Target, a putative repressor of flagellae from Gammaproteobacteria: MTIGENIKLKRKSLGMTRSELIDRSGVSTAQLSRMERGEQNNPNLETLVAISTALNTSIDEIVFGEQSTSSIYLSKTIDTLPIDKKTFIKEVIKMAVMISSSENLENGLKEKKKQG

Starting binder, a nanobody (VHH): QVQLQESGGGLVQAGGSLRLSCAASGSNFGDSDLGWYRQAPGKQRELLASIFSSGTTYYADSVKDRFTISRDNAKNTVYLQINSLKPEDTAVYYCNSEYTDPSYGQYNYWGQGTQVTVSS

Predicted starting complex, target first:
């Protein structure tokens, strides 16, 4: 997705009109329209900050998109952690899976006790 | 002026499916970004899916695995296939068309909506 498509998507998901985004960001009608039409794919940082701030999101979401950005950020954040913190996150995930599984096992154990 | 007309709504049992259609008249349909929204009573209208003029699609997380948006530019029609329906999907479903012309005028059109009711 282009930067313009990411902007449109975030604006629409918030129920925000283009006029509202213009008012909140201070970006001109012409500039926002060029971006949304795909005619401007290299806006300056000031413009990206203004738009991302108005949309209450990150510059990375505007540039890379919501669906890619969440997975990428989580992976990169985990990769920056020391090995002991990576291990901690892995154990948290294992515990969540085990809790879900133990709910099913507990029901099975209760059934066995009743029968026994 | 663009007019949008939704159809295909109705009453369906949980787990069922519907195909919503939205026919557009008199516009730059091929250059328009199309979307489906829904609004349940007392709630804000929410974006479910979009299909841009480029063909790129978006789905809200709540419906990502169950809903499919498509467009047929020859028929000036956008579709929403809604599967594995749940009672919480009960709402009025609205079609939206948005177009920014080369002179940067923006045109934003809404249909009248079609009711989808999912019984348990």
């Amino acid at each position: 997705m282009t930067i313009g498509e990411n902007i449109k998507l975030k604006r629409k998901s918030l129920g925000m009109t283009r006029s509202e985004l213009i008012d909140r960001s201070g970006v001109s009608t012409a500039q926002l329209s060029r971006m949304e039409r795909g005619e401007q794919n290299n806006p300056n940082l000031e413009t990206l900050v203004a738009i991302s701030t108005a949309l209450n999101t990150s510059i990375d979401e505007i540039v890379f998109g919501e669906q890619s950005t969440s997975s990428i950020y989580l992976s990169k954040t985990i990769d920056t952690l020391p090995i002991d913190k990576k291990t901690f996150i892995k154990e948290v995930i294992k515990m969540a899976v085990m809790i879900s599984s133990s709910e099913n096992l507990e029901n099975g154990l209760k059934e066995k006790k009743k029968q026994g | 002026q663009v007019q949008l007309q939704e159809s295909g709504g109705g009453l369906v049992q949980a787990g069922g499916s519907l195909r919503l259609s939205c026919a557009a008249s008199g516009s730059n349909f091929g250059d328009s970004d199309l979307g489906w929204y829904r609004q349940a009573p007392g709630k804000q209208r929410e974006l479910l899916a979009s299909i841009f003029s480029s063909g790129t699609t978006y789905y809200a997380d709540s419906v990502k695995d169950r809903f499919t948006i498509s467009r047929d530019n020859a028929k000036n029609t956008v579709y929403l296939q809604i599967n594995s329906l749940k009672p919480e999907d009960t709402a009025v479903y609205y079609c939206n068309s948005e177009y920014t012309d080369p002179s940067y005028g923006q045109y934003n059109y809404w249909g009248q909506g079609t009711q989808v009711t999912v019984s348990s």

The site is largely helical and has two patches. In the N-terminal patch, target Met1, Glu5, Lys8 and Leu9 meet Phe52, Ser54, Thr56 and Tyr58 of the binder's CDR2, while target Lys8, Arg11 and Lys12 form salt bridges with binder Asp33 and Glu98. In the arginine-rich patch, target Arg18, Ala30, Ser33, Arg34 and Arg37 receive the CDR3 loop. Residues are numbered sequentially along each chain, without an antibody numbering scheme.

All structures and binding effects described here are computed predictions, not measurements. Each round alters the binder and compares it with the reference, the best design up to that point.

Round 1 changes tyrosine 58 to tryptophan. Should the binder carry this change, its affinity is predicted to rise. Both rings lie against target Leu9, and the larger indole may cover that hydrophobic side chain better. The gain comes despite the loss of a hydrogen bond between binder Tyr104 and target Glu39. Trp58 enters the reference.

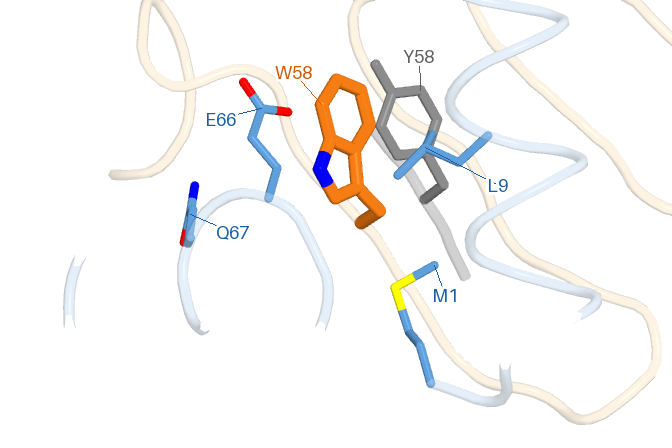
Tyrosine 58 to tryptophan, with the old side chain in gray, the new one in orange, and target Met1, Leu9, Glu66 and Gln67 in blue. Throughout, dashed lines are the polar contacts of just the one model drawn; the description keeps to bonds found in a majority of the models.

In round 2, the tryptophan 58 to leucine substitution sharply reduces predicted affinity. Leucine still meets target Leu9 and also reaches Lys12 and Ser13, but the binder shifts. Among other rearrangements, binder Phe52 leaves target Met1, and binder Asp101 loses its backbone hydrogen bond to target Arg37. Touching more residues does not appear to replace a broad ring, and Trp58 stays.

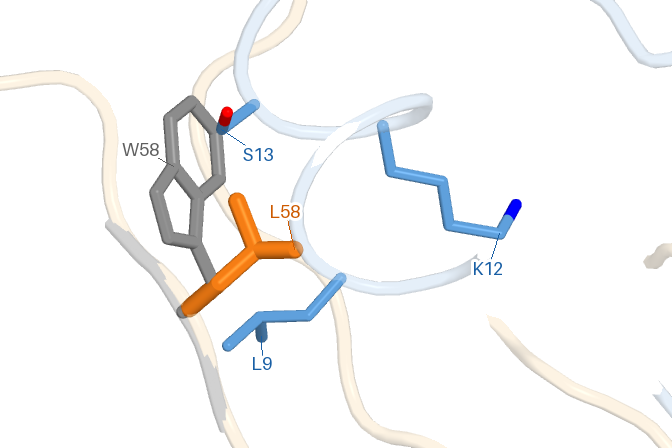
Tryptophan 58 to leucine beside target Leu9, Lys12 and Ser13, with the old binder laid onto the new pose.

In round 3, the computed effect of tryptophan 58 to isoleucine on binding is strongly detrimental. Isoleucine contacts target Met1 and Leu9. New hydrogen bonds form elsewhere, but binder Phe52 again leaves Met1, and binder Asp101 and Tyr104 lose backbone hydrogen bonds to target Arg37 and Arg18. Both aliphatic replacements suggest that aromatic shape matters here as well as hydrophobicity.

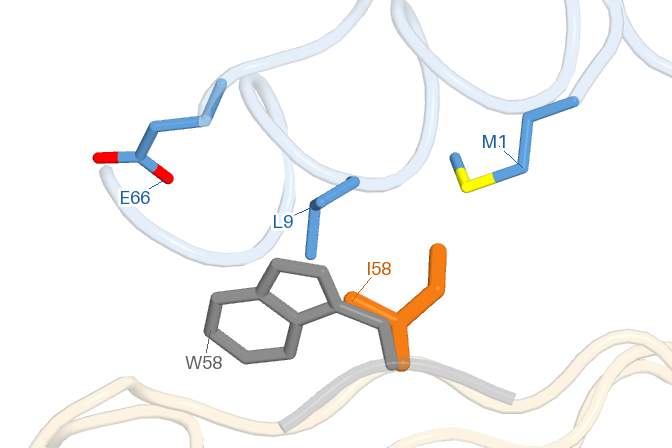
Tryptophan 58 to isoleucine, with target Met1, Leu9 and Glu66.

The round 4 variant carries threonine 100 to serine; predicted affinity decreases relative to the reference. Threonine rests against target Arg37 and makes a backbone hydrogen bond with it. Serine bonds to target Lys8 instead, in a displaced pose that rearranges the CDR3 contacts with target Arg18. The threonine methyl group may help seat the loop, and Thr100 is retained.

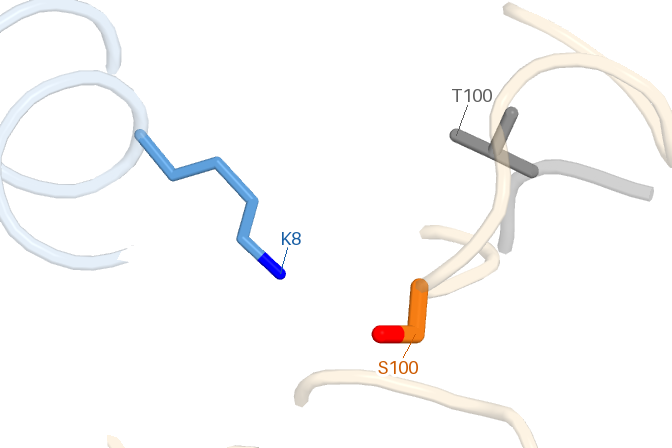
Threonine 100 to serine near target Lys8, with the old binder superposed on the new pose.

Round 5 combines phenylalanine 52 to tyrosine with threonine 100 to tyrosine. Under these changes, predicted affinity goes down steeply. In the reference, Phe52 sits against target Met1, Glu5 and Lys8, and Thr100 against target Arg37. The variant cannot be placed reliably on the target, so its contacts are unknown. Either added bulk or a poorly accommodated hydroxyl could be responsible, and neither change can be singled out.

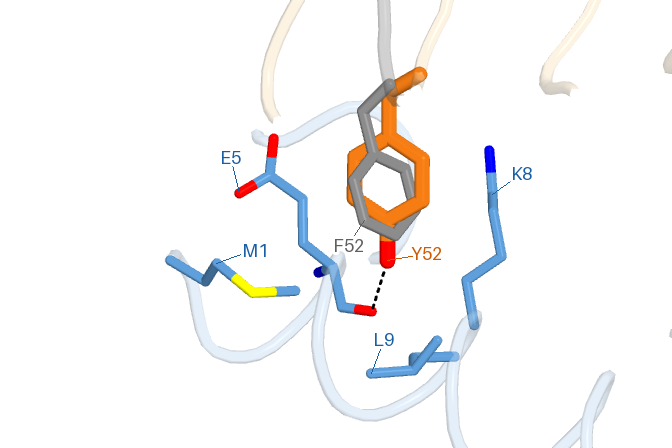
Phenylalanine 52 to tyrosine, with target Met1, Glu5, Lys8 and Leu9.

Should the binder carry phenylalanine 52 to arginine, as in round 6, its affinity is expected to fall greatly. No dependable binding arrangement emerges. Although arginine could in principle pair with target Glu5, it removes the ring from Met1 and would bring a positive charge near Lys8, a plausible reason for the loss.

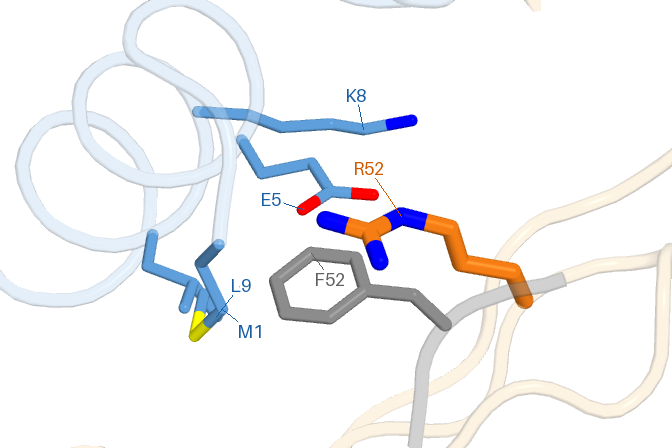
Phenylalanine 52 to arginine, with target Met1, Glu5, Lys8 and Leu9.

In round 7, the threonine 56 to valine substitution reduces modelled affinity. Both residues contact target Met1. Valine has nearly the shape of threonine, with a methyl in place of the hydroxyl, so the result hints that polarity is useful here, although the contacts themselves show no clear cause.

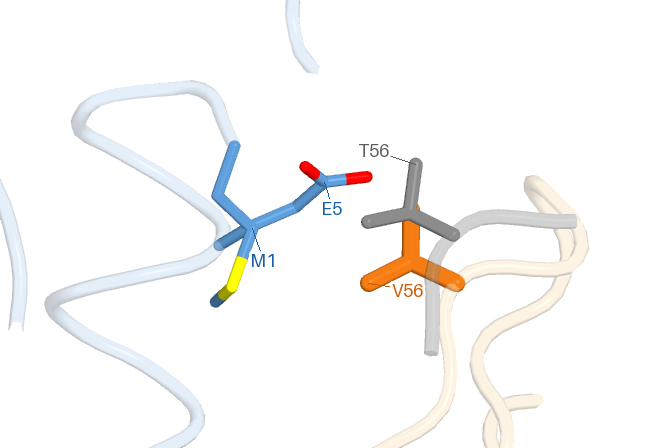
Threonine 56 to valine, with target Met1 and Glu5.

In round 8, the joint effect of phenylalanine 52 to histidine and glycine 105 to serine on predicted binding is severely detrimental. The variant's position on the target is uncertain. Histidine offers a smaller, more polar ring to target Met1, Glu5 and Lys8. Gly105 only grazes target Arg18, but serine could restrict the CDR3 backbone, so the two contributions cannot be separated.

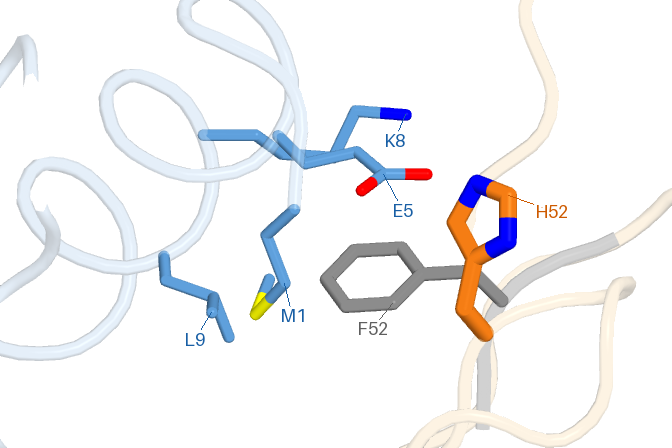
Phenylalanine 52 to histidine, with target Met1, Glu5, Lys8 and Leu9.

The round 9 variant carries serine 54 to asparagine; computed affinity drops far below that of the reference. Asparagine preserves the hydrogen bond to target Glu5, and binder Asn96 gains one to target Lys12. However, binder Thr100 and Tyr104 lose their backbone hydrogen bonds to target Arg37 and Arg18, and Tyr104 parts from target Ala30. Fitting a longer side chain at Glu5 may disturb CDR3 at the other patch.

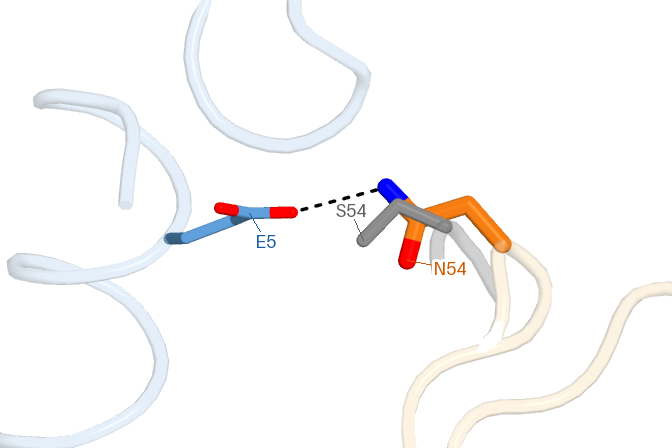
Serine 54 to asparagine, with target Glu5.

Under threonine 56 to methionine, in round 10, predicted affinity goes down. Methionine touches target Met1 as threonine does, and the unchanged contacts do not explain the decline. As with valine, a nonpolar side chain seems a poor exchange for the hydroxyl. The reference still differs from the start only by Trp58.

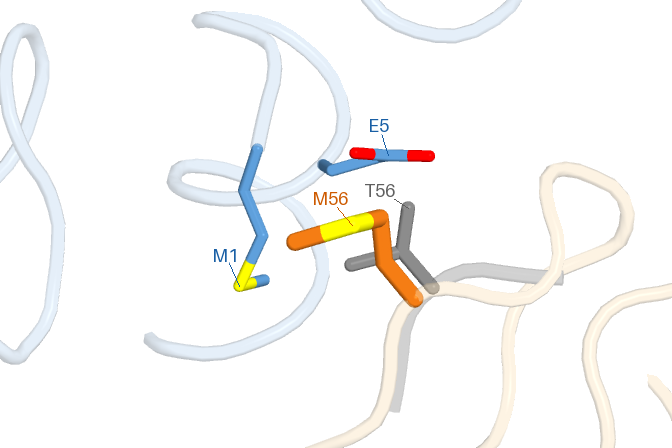
Threonine 56 to methionine, with target Met1 and Glu5.

Round 11 changes threonine 56 to asparagine. Should the binder carry it, affinity is expected to rise. Asparagine keeps the contact with target Met1 and adds both packing and a hydrogen bond with Glu5. Its amide can donate to the carboxylate that binder Ser54 also engages, which neither valine nor methionine can do, and this probably accounts for the gain. Asn56 joins Trp58 in the reference.

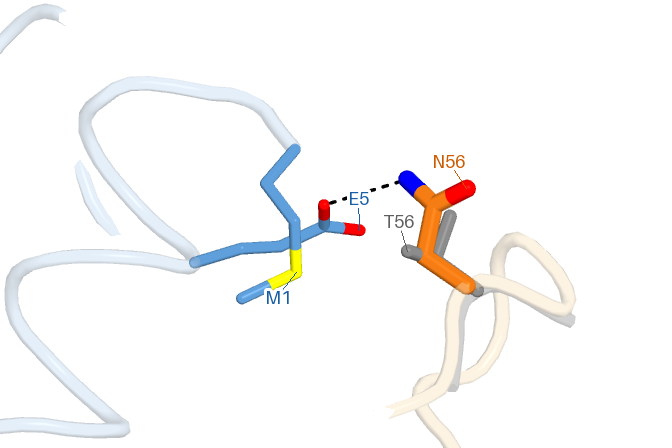
Threonine 56 to asparagine, with target Met1 and Glu5.

In round 12, the paired substitutions phenylalanine 52 to isoleucine and asparagine 56 to tyrosine reduce predicted affinity. Ile52 meets target Glu5 and Leu9 but gives up Met1 and Lys8. Tyr56 lies against Met1 and Glu5 without the hydrogen bond. The binder also moves, taking Trp58 from target Leu9 to Ser13. Either change may contribute, and neither is kept.

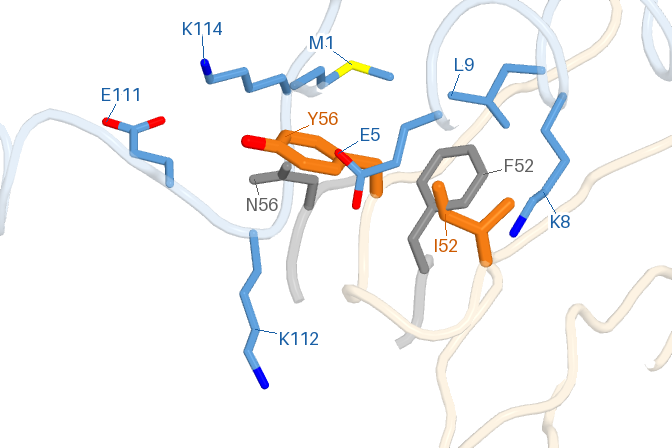
Phenylalanine 52 to isoleucine and asparagine 56 to tyrosine, with target Met1, Glu5, Lys8, Leu9, Glu111, Lys112 and Lys114.

In round 13, the modelled effect of phenylalanine 52 to aspartate on binding is highly detrimental. The prediction yields no trustworthy complex. Aspartate lacks the surface to cover target Met1 and the aliphatic parts of Glu5 and Lys8, and its charge may repel Glu5. Together with the arginine result, this suggests that neither charge suits the position.

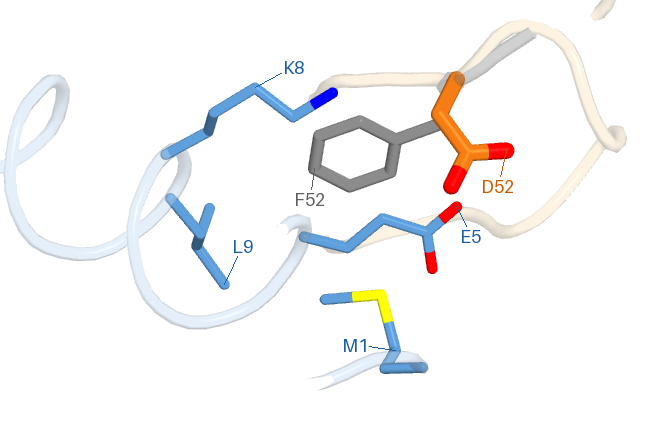
Phenylalanine 52 to aspartate, with the variant laid onto the earlier design's pose beside target Met1, Glu5, Lys8 and Leu9.

The round 14 variant carries proline 102 to arginine; predicted affinity roughly matches the reference. Proline leans on target Arg37, whereas arginine places a like charge near it. A flexible side chain may escape much of that repulsion by turning toward solvent. With no clear advantage to the change, Pro102 remains.

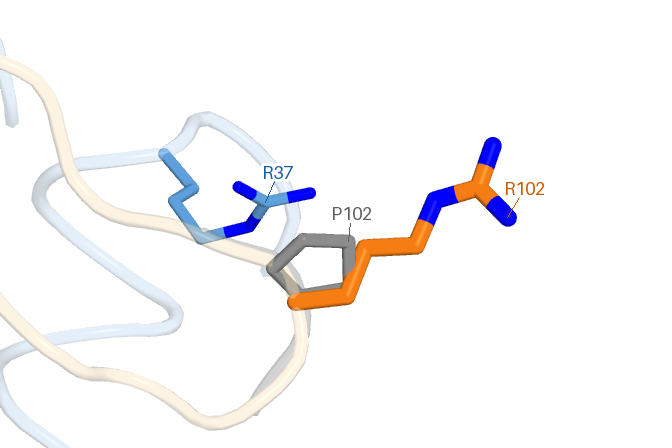
Proline 102 to arginine, with target Arg37.

Under tyrosine 104 to leucine, in round 15, computed affinity goes down sharply. Tyrosine spans target Ala30, Ser33, Arg34 and Arg37. Leucine keeps the backbone hydrogen bond to target Arg18 but otherwise reaches only Thr29 and Ala30, and binder Asp101 loses its backbone bond to Arg37. Aromatic rings pack well against arginine side chains, which may be what leucine cannot reproduce.

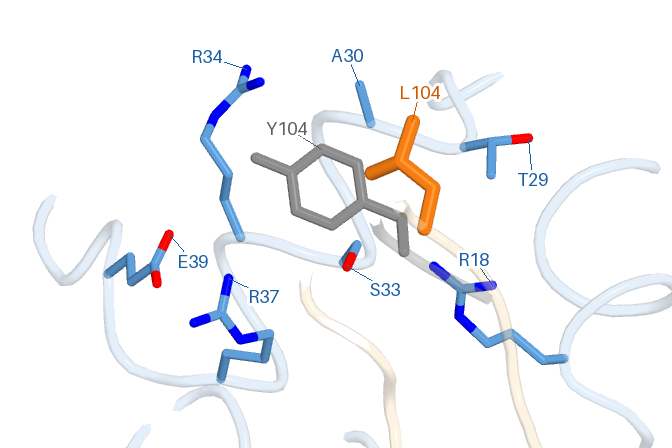
Tyrosine 104 to leucine, with target Arg18, Thr29, Ala30, Ser33, Arg34, Arg37 and Glu39.

Should the binder carry both phenylalanine 52 to isoleucine and serine 54 to alanine, as in round 16, its affinity is predicted to fall markedly. The pair removes the ring that covers target Met1, Glu5 and Lys8 along with a hydroxyl that bonds to Glu5. No reliable pose is found, and the loss cannot be apportioned between the changes.

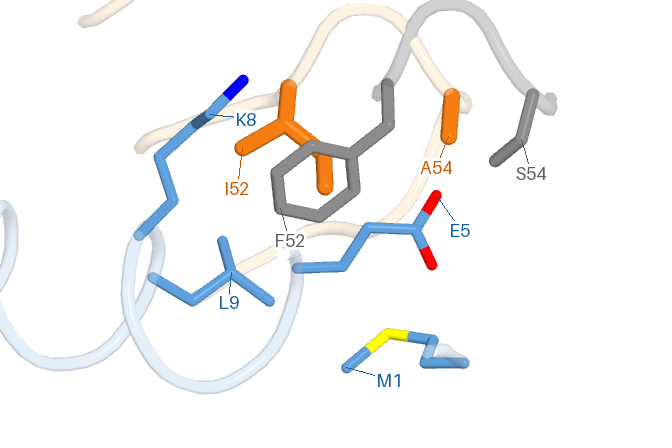
Phenylalanine 52 to isoleucine and serine 54 to alanine, with target Met1, Glu5, Lys8 and Leu9.

In round 17, the tyrosine 104 to glutamine substitution reduces predicted affinity. The backbone hydrogen bond to target Arg18 survives, but the packing against Ala30, Ser33, Arg34 and Arg37 disappears, as does the bond from binder Asp101 to Arg37. A flexible polar chain costs less than leucine does, yet it too appears unable to stand in for the ring.

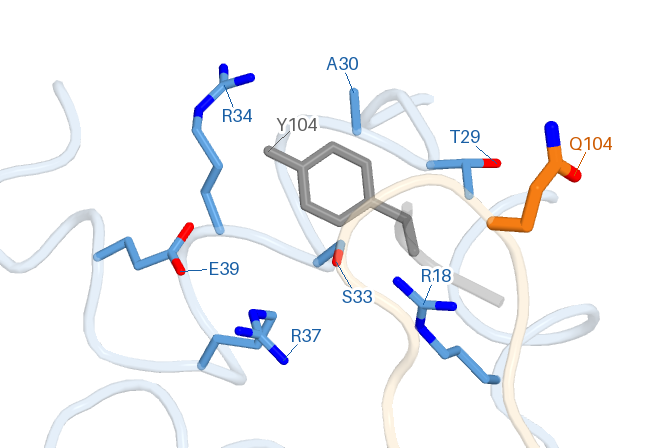
Tyrosine 104 to glutamine, with target Arg18, Thr29, Ala30, Ser33, Arg34, Arg37 and Glu39.

In round 18, the effect of tyrosine 104 to valine on modelled binding is detrimental. Valine makes no lasting contact with the target, the binder repositions, and its Thr100 and Asp101 lose their backbone hydrogen bonds to target Arg37. This again points to the ring as a support for CDR3, though the contacts do not explain why valine costs less than leucine. Tyr104 stays.

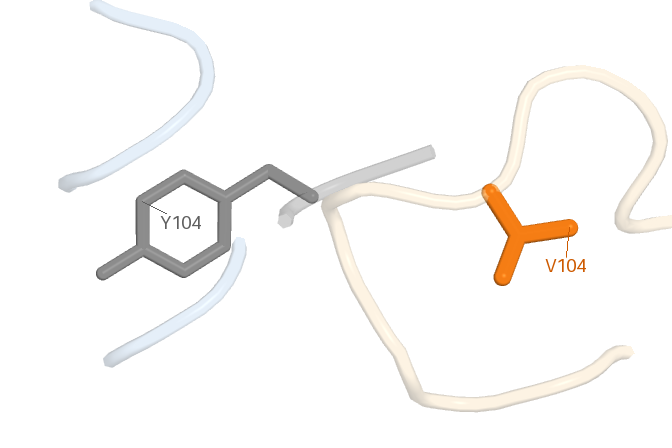
Tyrosine 104 to valine, with the old binder laid onto the new pose and no target residue close enough to draw.

The round 19 variant carries leucine 34 to alanine and glutamine 106 to asparagine; predicted affinity increases relative to the reference. Binder position 34, in CDR1, has no consistent target contact before or after, and Asn106 lies against target Arg18 as glutamine does. Elsewhere, binder Phe52 gains contact with target Leu9. A subtle adjustment within the binder is possible, but neither change can be credited alone. Both are kept.

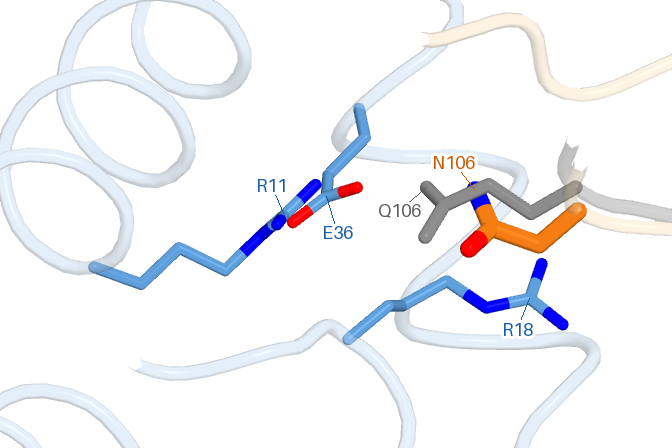
Glutamine 106 to asparagine, with target Arg11, Arg18 and Glu36.

The round 19 variant is the best design overall. It carries Ala34, Asn56, Trp58 and Asn106, has a confidently modelled interface, and is predicted to bind far better than the starting nanobody.

Final binder: QVQLQESGGGLVQAGGSLRLSCAASGSNFGDSDAGWYRQAPGKQRELLASIFSSGNTWYADSVKDRFTISRDNAKNTVYLQINSLKPEDTAVYYCNSEYTDPSYGNYNYWGQGTQVTVSS

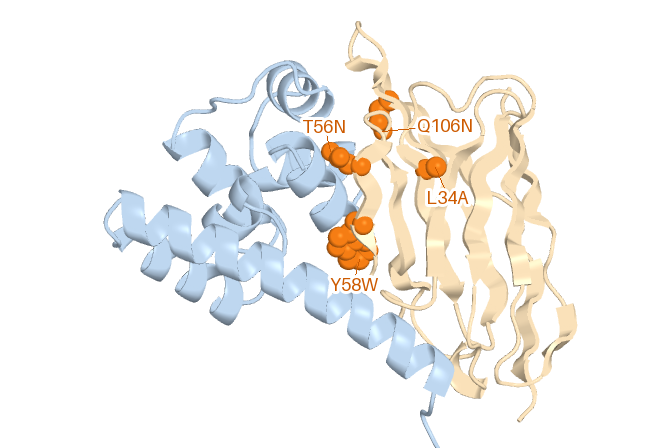
The whole final complex, with the target in pale blue, the binder in pale orange, and side chains that differ from the start as orange spheres.

At the target's N-terminal patch, the predictions favor aromatic packing supported by compact hydrogen-bond donors. Binder Phe52 covers target Met1, Glu5, Lys8 and Leu9, and every variant that replaces it, alone or in combination, fares worse. Position 58 favors tryptophan, which rests on target Leu9 and, in the final complex, hydrogen bonds to Glu66. Target Glu5 is best served by serine at binder position 54 and asparagine at 56. Binder Asp33 and Glu98 supply salt bridges to target Lys8, Arg11 and Lys12, and framework Leu47 contacts target Lys12 and Ser13, although these binder positions are untested.

At the arginine-rich patch, the predictions favor binder Tyr104 across target Ala30, Ser33, Arg34 and Arg37, binder Thr100 against Arg37, and intact backbone hydrogen bonds from CDR3 to Arg18 and Arg37. Binder Ala34 and Asn106 are favored as a pair, and position 102 tolerates arginine without benefit. The predictions argue against charge at binder position 52, the longer asparagine at 54, nonpolar side chains at 56, branched aliphatic ones at 58, serine at 100, and loss of the aromatic ring at 104.